A phenylalanine on a strand of the target lay within reach of all three binding loops of the starting nanobody. The target was a pyridoxamine 5'-phosphate oxidase N-terminal domain-containing protein from Candidatus Wolfebacteria. All structures and binding outcomes here were computed, and none was tested by experiment.

Target sequence: MNLTEKQKELLNRRKVVALATASKDADPQVTFVEINLVEDDDLVFTDNQMTTARNNILENGKVVLMAFEQDYGYCLKLFGTAQYHTGGERFEYVKHLADNEGFSPRAAVVITIEHVIEFS

Starting nanobody (VHH): QVQLVESGGGLVQPGGRLRLSCAASGFPFRLYDMQWYRQSPGTERELVAAIGPLVPFTDYGDSVKGRFTISRDNAKTTVYLEMNSLKPEDTATYYCSASREDIEYWGRGTQVTVSS

Co-folded model of the target and the binder:
């Protein structure tokens, strides 16, 4: 599912977003991640130090991301599937980001967008 | 190496003001919840204020609400606590903490004493 330009603009502006994951036993976790790349139908963030969220993604890739304007006047929920890349093109991309300087990226997490709910 | 270094504590008269700072390093600060806790001798450590990565997610202990303000500066990787209308019961060691998922980091604390 392709993101609109307005949706991509919000994600590029509000880089830190909430990430919801769950274990196979439906134990939920919410954490914050920084979006490193927004494309038409996916987005990428880095795993430097995730714990429960990483384990949940490795068990099952079902995720929801939530981004919003600071005044809550525009909000997005992005439903998708996460893939955990410890090598390849996406991993090389995050490994060399200036934002990751001084950290040791373990993976690029790629979210394929399946469903978008938009509020304004 | 992770560090949280508090500063700005001291002795102040009742009704006074102080600003605490907590300089953070060694972790991706902008992704962490930041908190101020305090502890007096013989008591349990209590939450004073918390601020999430996304403003305006803040929370305050009932006894400080309206008098204290937490804020953060992601560019300087620093969290602040502005303390107004200080009372003797605010006397405590104030600790900065950072948390994300299962990770929790603590500073060494700074002393605040409110006394005549």
């Amino acid at each position: 599912m392709n993101l609109t330009e307005k949706q991509k603009e919000l994600l590029n502006r509000r880089k830190v977003v909430a990430l919801a994951t769950a274990s196979k036993d439906a134990d939920p976790q919410v954490t914050f991640v920084e979006i490193n790349l927004v494309e038409d139908d996916d987005l990428v963030f880095t795993d430097n130090q995730m714990t429960t969220a990483r384990n949940n993604i490795l068990e099952n890739g079902k995720v929801v991301l939530m981004a919003f304007e600071q005044d809550y006047g525009y909000c997005l929920k992005l439903f998708g599937t996460a893939q955990y890349h410890t090598g390849g093109e996406r991993f090389e991309y995050v490994k060399h980001l200036a934002d990751n300087e001084g950290f040791s990226p373990r993976a690029a997490v790629v979210i394929t967008i399946e469903h978008v709910i938009e509020f304004s | 190496q992770v560090q949280l270094v508090e500063s700005g504590g001291g002795l102040v008269q009742p009704g006074g003001r102080l600003r605490l700072s907590c300089a953070a390093s060694g972790f991706p600060f902008r992704l962490y919840d930041m908190q101020w806790y305090r502890q007096s001798p013989g008591t349990e450590r209590e939450l004073v204020a918390a601020i999430g990565p996304l403003v305006p997610f803040t929370d305050y202990g009932d006894s400080v609400k309206g008098r204290f303000t937490i804020s953060r500066d992601n560019a300087k990787t620093t969290v602040y606590l502005e303390m107004n209308s200080l009372k003797p019961e605010d006397t405590a060691t104030y600790y900065c903490s950072a948390s994300r998922e299962d990770i929790e980091y603590w500073g060494r604390g700074t002393q605040v004493t409110v006394s005549s």

Numbering runs sequentially along each chain, without an antibody scheme. That phenylalanine, target Phe32, met binder Leu31 in CDR1, Pro53 and Leu54 in CDR2, and Arg100 in CDR3. Binder residues 101 to 103 lay along the target's stretch from Gln49 to Ala53, where a loop entered a helix. Every swap was made in the binder.

## Step 1: Arg30Lys and Val55Asp

The thing to know about Arg30Lys with Val55Asp is that the pair strengthened the predicted interaction. In CDR1, Lys30 kept arginine's salt bridge to target Glu34 and added packing against it. In CDR2, Val55 had only grazed target Arg14 and Gln70, whereas aspartate rested against Gln70. Either swap could have supplied the gain, and both entered the current lead.

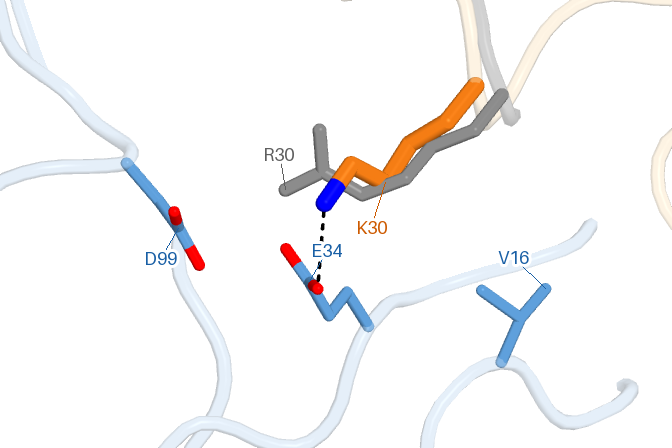
Arg30Lys near target Val16, Glu34 and Asp99, with the old side chain gray, the new one orange and target residues blue. Only one of the repeated predictions is pictured each time, with dashes for its possible hydrogen bonds; the text follows the consensus of the predictions, so the two can differ.

## Step 2: Arg100Pro and Glu101Arg

Next came Arg100Pro with Glu101Arg, which badly hurt predicted binding. In CDR3, Arg100 had hydrogen-bonded to target Thr31 and the Phe32 backbone, and Glu101 to the backbone of target Thr51, Thr52 and Ala53. The variant could not be placed reliably and was dropped. Proline lacks arginine's donors, and a positive charge probably suited the glutamate's site poorly.

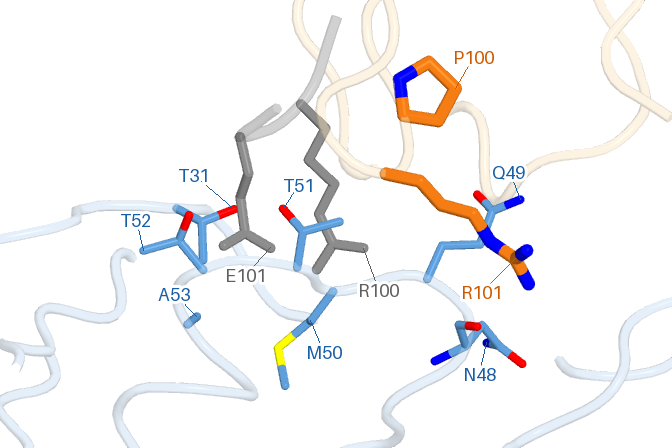
Arg100Pro and Glu101Arg laid onto the earlier design's pose, near target Thr31 and Asn48 to Ala53.

## Step 3: Pro56Trp and Asp102Glu

The effect of Pro56Trp with Asp102Glu on predicted binding was favorable. Pro56 in CDR2 had scarcely reached target Tyr72. Tryptophan hydrogen-bonded to it and spread its large ring against target Arg14, Phe68 and Gln70. Glu102, like the aspartate, hydrogen-bonded to target Thr51 and Thr52. The new contacts suggested tryptophan contributed, though neither swap was tried alone. Both were kept.

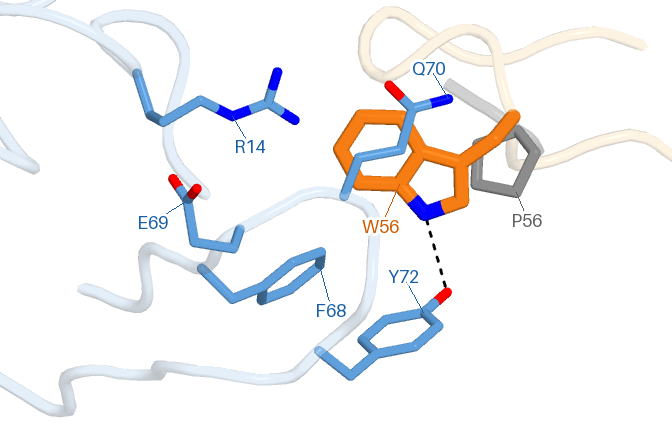
Pro56Trp beside target Arg14, Phe68, Gln70 and Tyr72.

## Step 4: Tyr32Glu

The outcome of Tyr32Glu was a less stable modelled complex. Tyr32 in CDR1 had hydrogen-bonded to target Gln49, which glutamate hardly touched, probably for lack of reach. A new hydrogen bond from binder Glu101 to target Thr51 did not compensate, and tyrosine stayed.

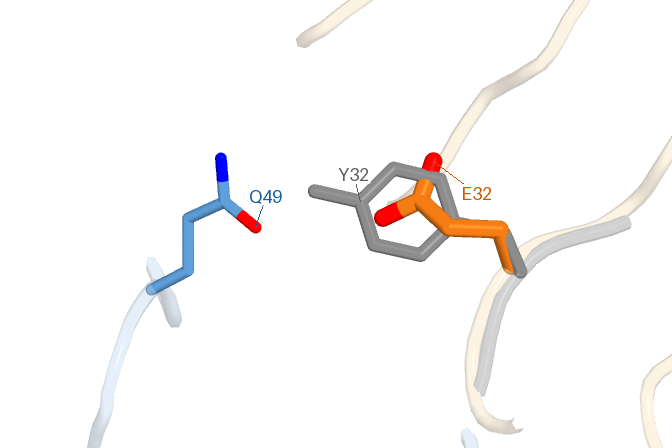
Tyr32Glu beside target Gln49.

## Step 5: Pro28Lys

With Pro28Lys, the current lead was predicted to be outperformed as a binder. Proline in CDR1 had leaned on target Gln49 and Phe103. Lysine kept the Phe103 contact and hydrogen-bonded to target Asn100 and the Asp99 backbone, while its own backbone bonded to Gln49. The gain plausibly came from donors that proline lacks, a terminal amine and a backbone NH. Lys28 was carried forward.

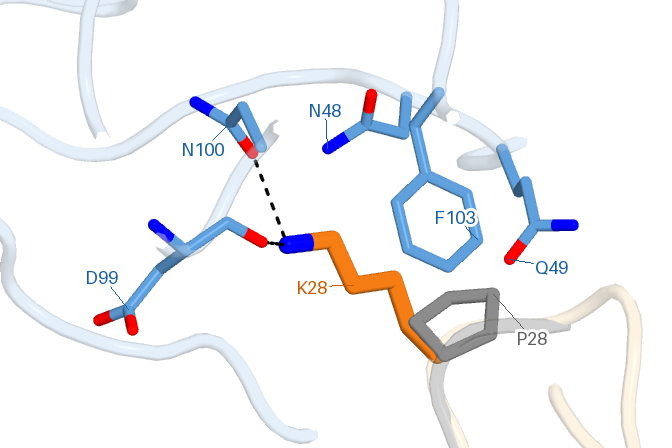
Pro28Lys among target Gln49, Asp99, Asn100 and Phe103.

## Step 6: Lys30Arg and Leu31Phe

The thing to know about Lys30Arg with Leu31Phe is that it greatly weakened the predicted interaction. Arginine preserved the salt bridge to target Glu34, and phenylalanine met target Val16, Val33 and Glu34 as leucine had. However, binder Tyr32 lost its bond to target Gln49, and binder Glu101 its packing against target Ala53. The bulkier ring may have shifted the nanobody. Neither swap was kept.

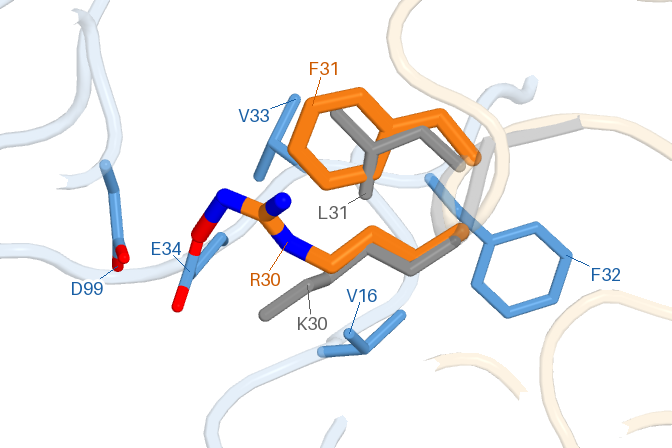
Lys30Arg and Leu31Phe near target Val16, Val33 and Glu34.

## Step 7: Leu31Met and Leu54Met

Consider Leu31Met with Leu54Met, which hurt predicted binding. Both positions lost target Val16, with Met31 picking up target Phe32 and Met54 target Val17. Binder Trp56 also lost its bond to target Tyr72, and binder Glu101 its packing against target Ala53. Branched leucine perhaps fitted this hydrophobic surface better than flexible methionine. Both leucines stayed.

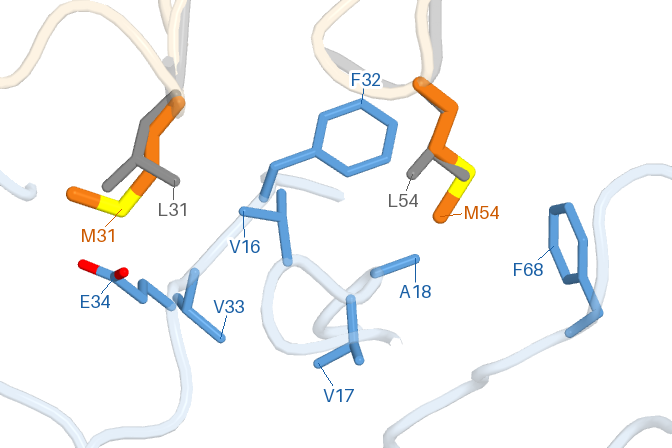
Leu31Met and Leu54Met near target Val16, Val17, Phe32 and Phe68.

## Step 8: Phe57Tyr and Arg100Met

The effect of Phe57Tyr with Arg100Met on computed binding was detrimental. Phe57 in CDR2 had lain against target Phe68 and Tyr72, but tyrosine found no lasting contact. Methionine, with no side-chain donor, traded arginine's bonds to target Thr31 and Phe32 for contact with Gln49. Binder Leu54 and Trp56 lost some packing too. With two loops disturbed, the blame could not be divided, and both swaps were dropped.

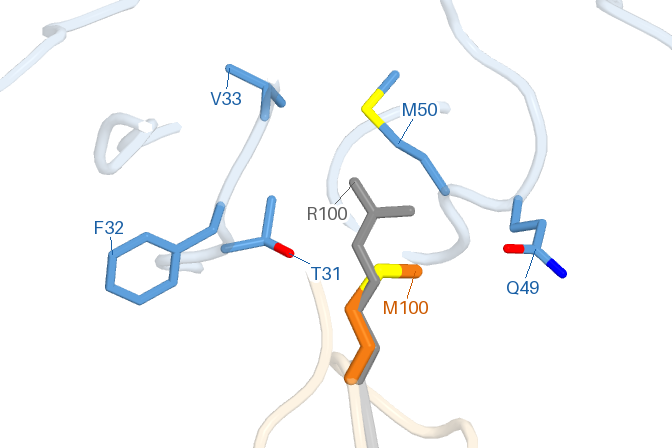
Arg100Met near target Thr31, Phe32 and Gln49.

## Step 9: Glu102Tyr

The outcome of Glu102Tyr was a predicted destabilization of the complex. Glutamate had hydrogen-bonded to target Thr51 and Thr52, including the latter's backbone, while tyrosine merely brushed target Gln29 and Thr52. A carboxylate can accept several hydrogen bonds at once, which probably suited these threonines better. Binder Glu101 gained contacts with both, but the current lead stood.

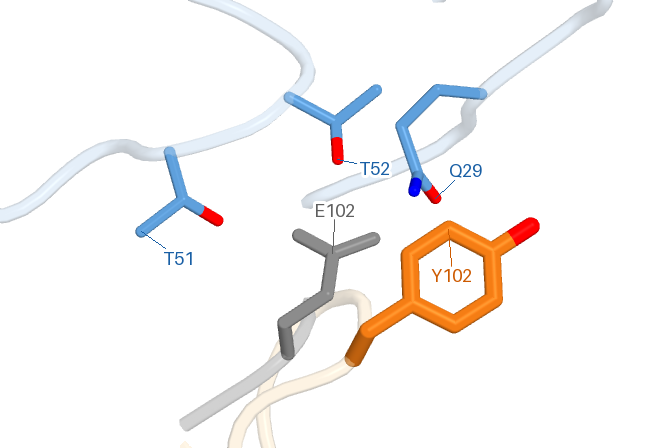
Glu102Tyr near target Gln29, Thr51 and Thr52.

## Step 10: Phe57Leu

With Phe57Leu, the current lead was roughly matched in predicted binding. Leucine gave up the ring's packing against target Phe68 and Tyr72, retaining only a glancing touch on Tyr72. That packing therefore seemed to contribute little. The swap was not adopted.

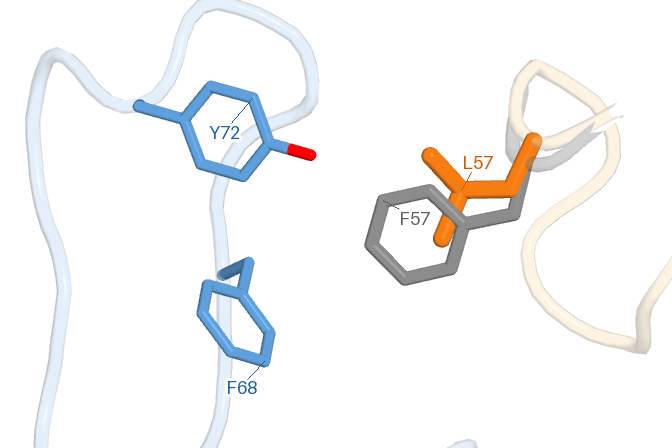
Phe57Leu beside target Phe68 and Tyr72.

## Step 11: Glu101Gln

The thing to know about Glu101Gln is that it sharply weakened the predicted interaction. Glutamate had nestled among target Gln29, Thr31, Met50, Thr51 and Ala53, bonding to the backbone from Thr51 to Ala53. Glutamine kept only the Thr31 packing and the bonds to Thr52 and Ala53. Backbone NH groups at the start of a helix favor a negative charge, which likely explains why a neutral side chain of similar size fell so short. Glu101 stayed.

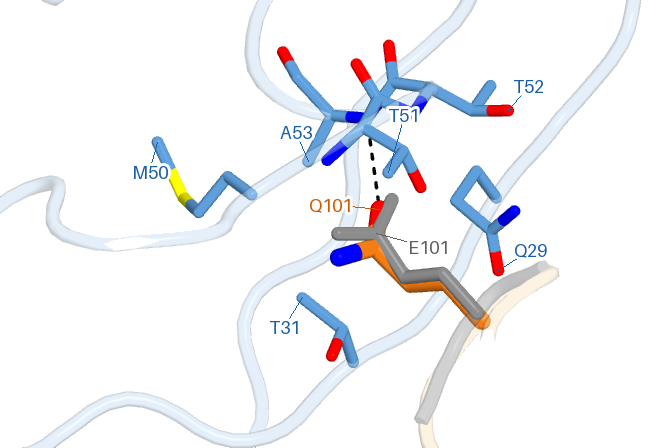
Glu101Gln among target Gln29, Thr31 and Met50 to Ala53.

## Step 12: Phe27Tyr

Next came Phe27Tyr, which left predicted binding about the same. Either ring at this CDR1 position only skimmed target Gln49 and Phe103, so the added hydroxyl apparently had little to do. Binder Lys28 gained contact with target Asn48 without evident benefit, and Phe27 was retained.

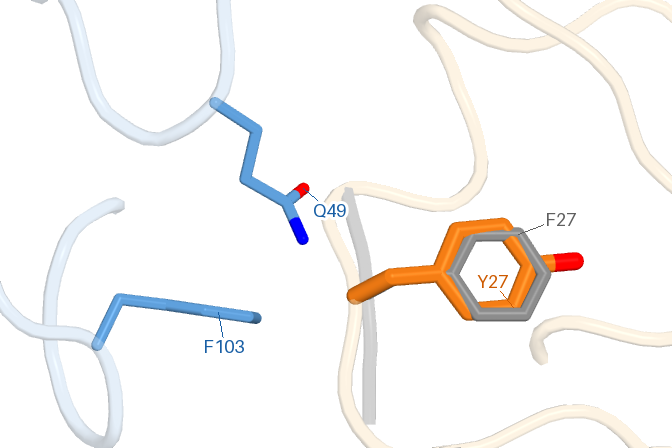
Phe27Tyr near target Gln49 and Phe103.

## Step 13: Leu31His and Pro53Lys

The effect of Leu31His with Pro53Lys on predicted binding was severely detrimental. Leu31 had covered target Val16, Val33 and Glu34, and Pro53 had sat against target Phe32. No dependable pose emerged, so the new contacts were unknown. Placing polar and charged groups on a largely hydrophobic patch was a plausible cause. The pair was discarded.

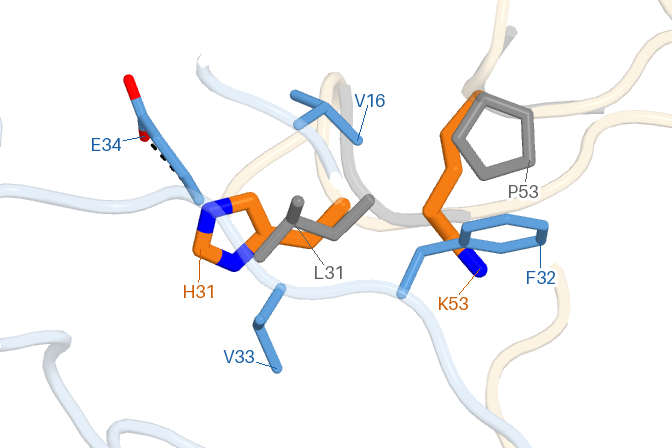
Leu31His and Pro53Lys with target Val16, Phe32, Val33 and Glu34.

## Step 14: Tyr32Trp and Glu102Pro

The outcome of Tyr32Trp with Glu102Pro was a far less stable modelled complex. Tryptophan lost the hydrogen bond to target Gln49. Proline rested on target Thr51 but made none of glutamate's bonds to it or Thr52. Binder Glu101 lost packing and had its bonding to target Thr51 rearranged, suggesting that rigid proline distorted CDR3. Neither swap went forward.

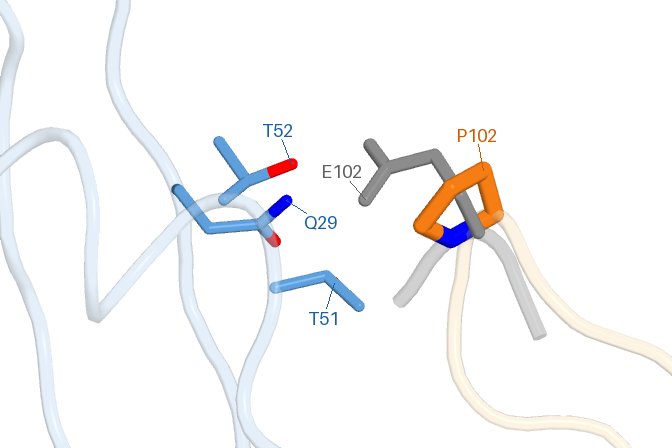
Glu102Pro near target Gln29, Thr51 and Thr52.

## Step 15: Leu31Tyr and Tyr32Val

Against Leu31Tyr with Tyr32Val, the current lead remained by far the better predicted binder. Tyr31 exchanged target Val16 for Phe32 while keeping Val33 and Glu34. Short, nonpolar Val32 lost the bond to target Gln49 and made no consistent contact. Binder Phe57 also came away from target Tyr72. Either swap could have been costly.

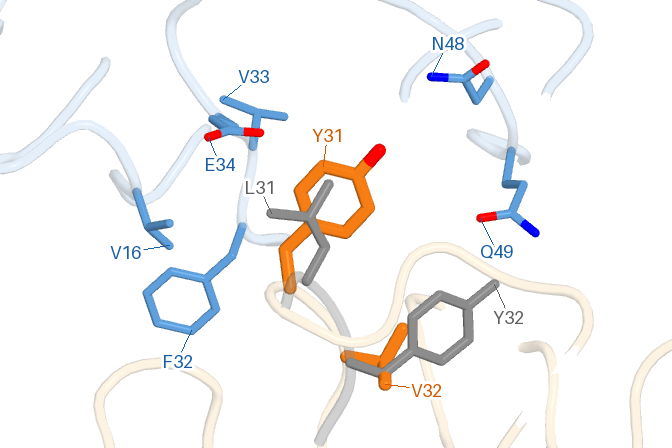
Leu31Tyr and Tyr32Val near target Val16, Phe32, Glu34 and Gln49.

## Step 16: Leu31Tyr

The thing to know about Leu31Tyr alone is that it greatly weakened the predicted interaction, even with binder Tyr32 in place. Tyr31 touched only target Glu34, losing Val16 and Val33, and probably fitted poorly where leucine had sat. A new salt bridge from binder Lys30 to target Asp99 did not rescue it, and leucine stayed.

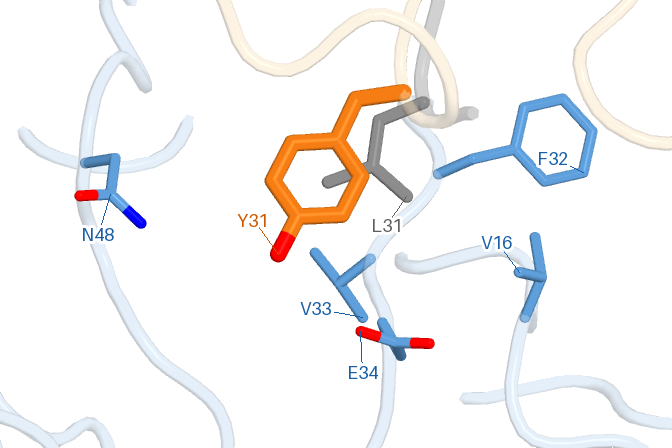
Leu31Tyr near target Val16, Phe32, Val33 and Glu34.

## Step 17: Arg100His and Glu102Asp

Consider Arg100His with Glu102Asp, which hurt predicted binding. Histidine still bonded to target Thr31 but not to the Phe32 backbone. Aspartate still bonded to target Thr51 and Thr52 but not to the Thr52 backbone. Each shorter side chain seemed to lack reach, though their costs were not separated. Both were dropped.

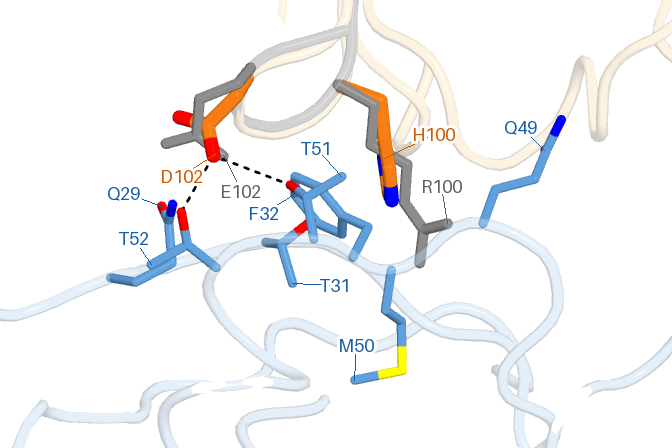
Arg100His and Glu102Asp near target Thr31, Phe32, Thr51 and Thr52.

## What the predictions favored

The best design emerged from step 5 and carried Pro28Lys, Arg30Lys, Val55Asp, Pro56Trp and Asp102Glu. It was predicted to bind far better than the start, with a confidently modelled interface.

Final sequence: QVQLVESGGGLVQPGGRLRLSCAASGFKFKLYDMQWYRQSPGTERELVAAIGPLDWFTDYGDSVKGRFTISRDNAKTTVYLEMNSLKPEDTATYYCSASREEIEYWGRGTQVTVSS

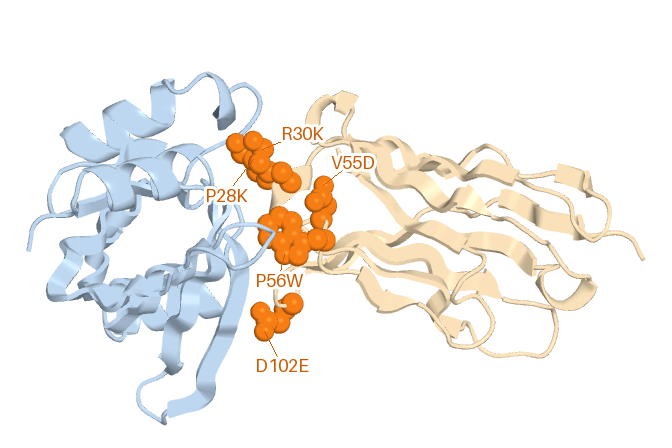
The final complex, with the target pale blue, the binder pale orange and side chains that differ from the start as orange spheres.

In CDR3, the predictions favored acidic side chains facing target Thr51 to Ala53: glutamate at binder position 101, where even glutamine was very costly, and another carboxylate at 102. Arginine at 100 reached target Thr31 and Phe32, and every variant replacing it fared worse, though each carried a second swap.

In CDR1, they favored leucine at 31 against the target's valines, tyrosine at 32 for target Gln49, and lysine at 28 donating hydrogen bonds to target Asp99 and Asn100. A positive residue at 30 paired with target Glu34.

In CDR2, the favored design set nonpolar Pro53 and Leu54 against target Phe32, and a broad Trp56 against target Arg14, Phe68 and Gln70. Leucine at binder position 57 was tolerated, as was tyrosine at 27 in CDR1.

The predictions argued against neutralizing binder Glu101, putting tyrosine at 31 or 102, and giving up the Tyr32 hydrogen bond. On the weaker evidence of paired swaps, they also disfavored other rings at 31, lysine at 53, and proline at 100 or 102.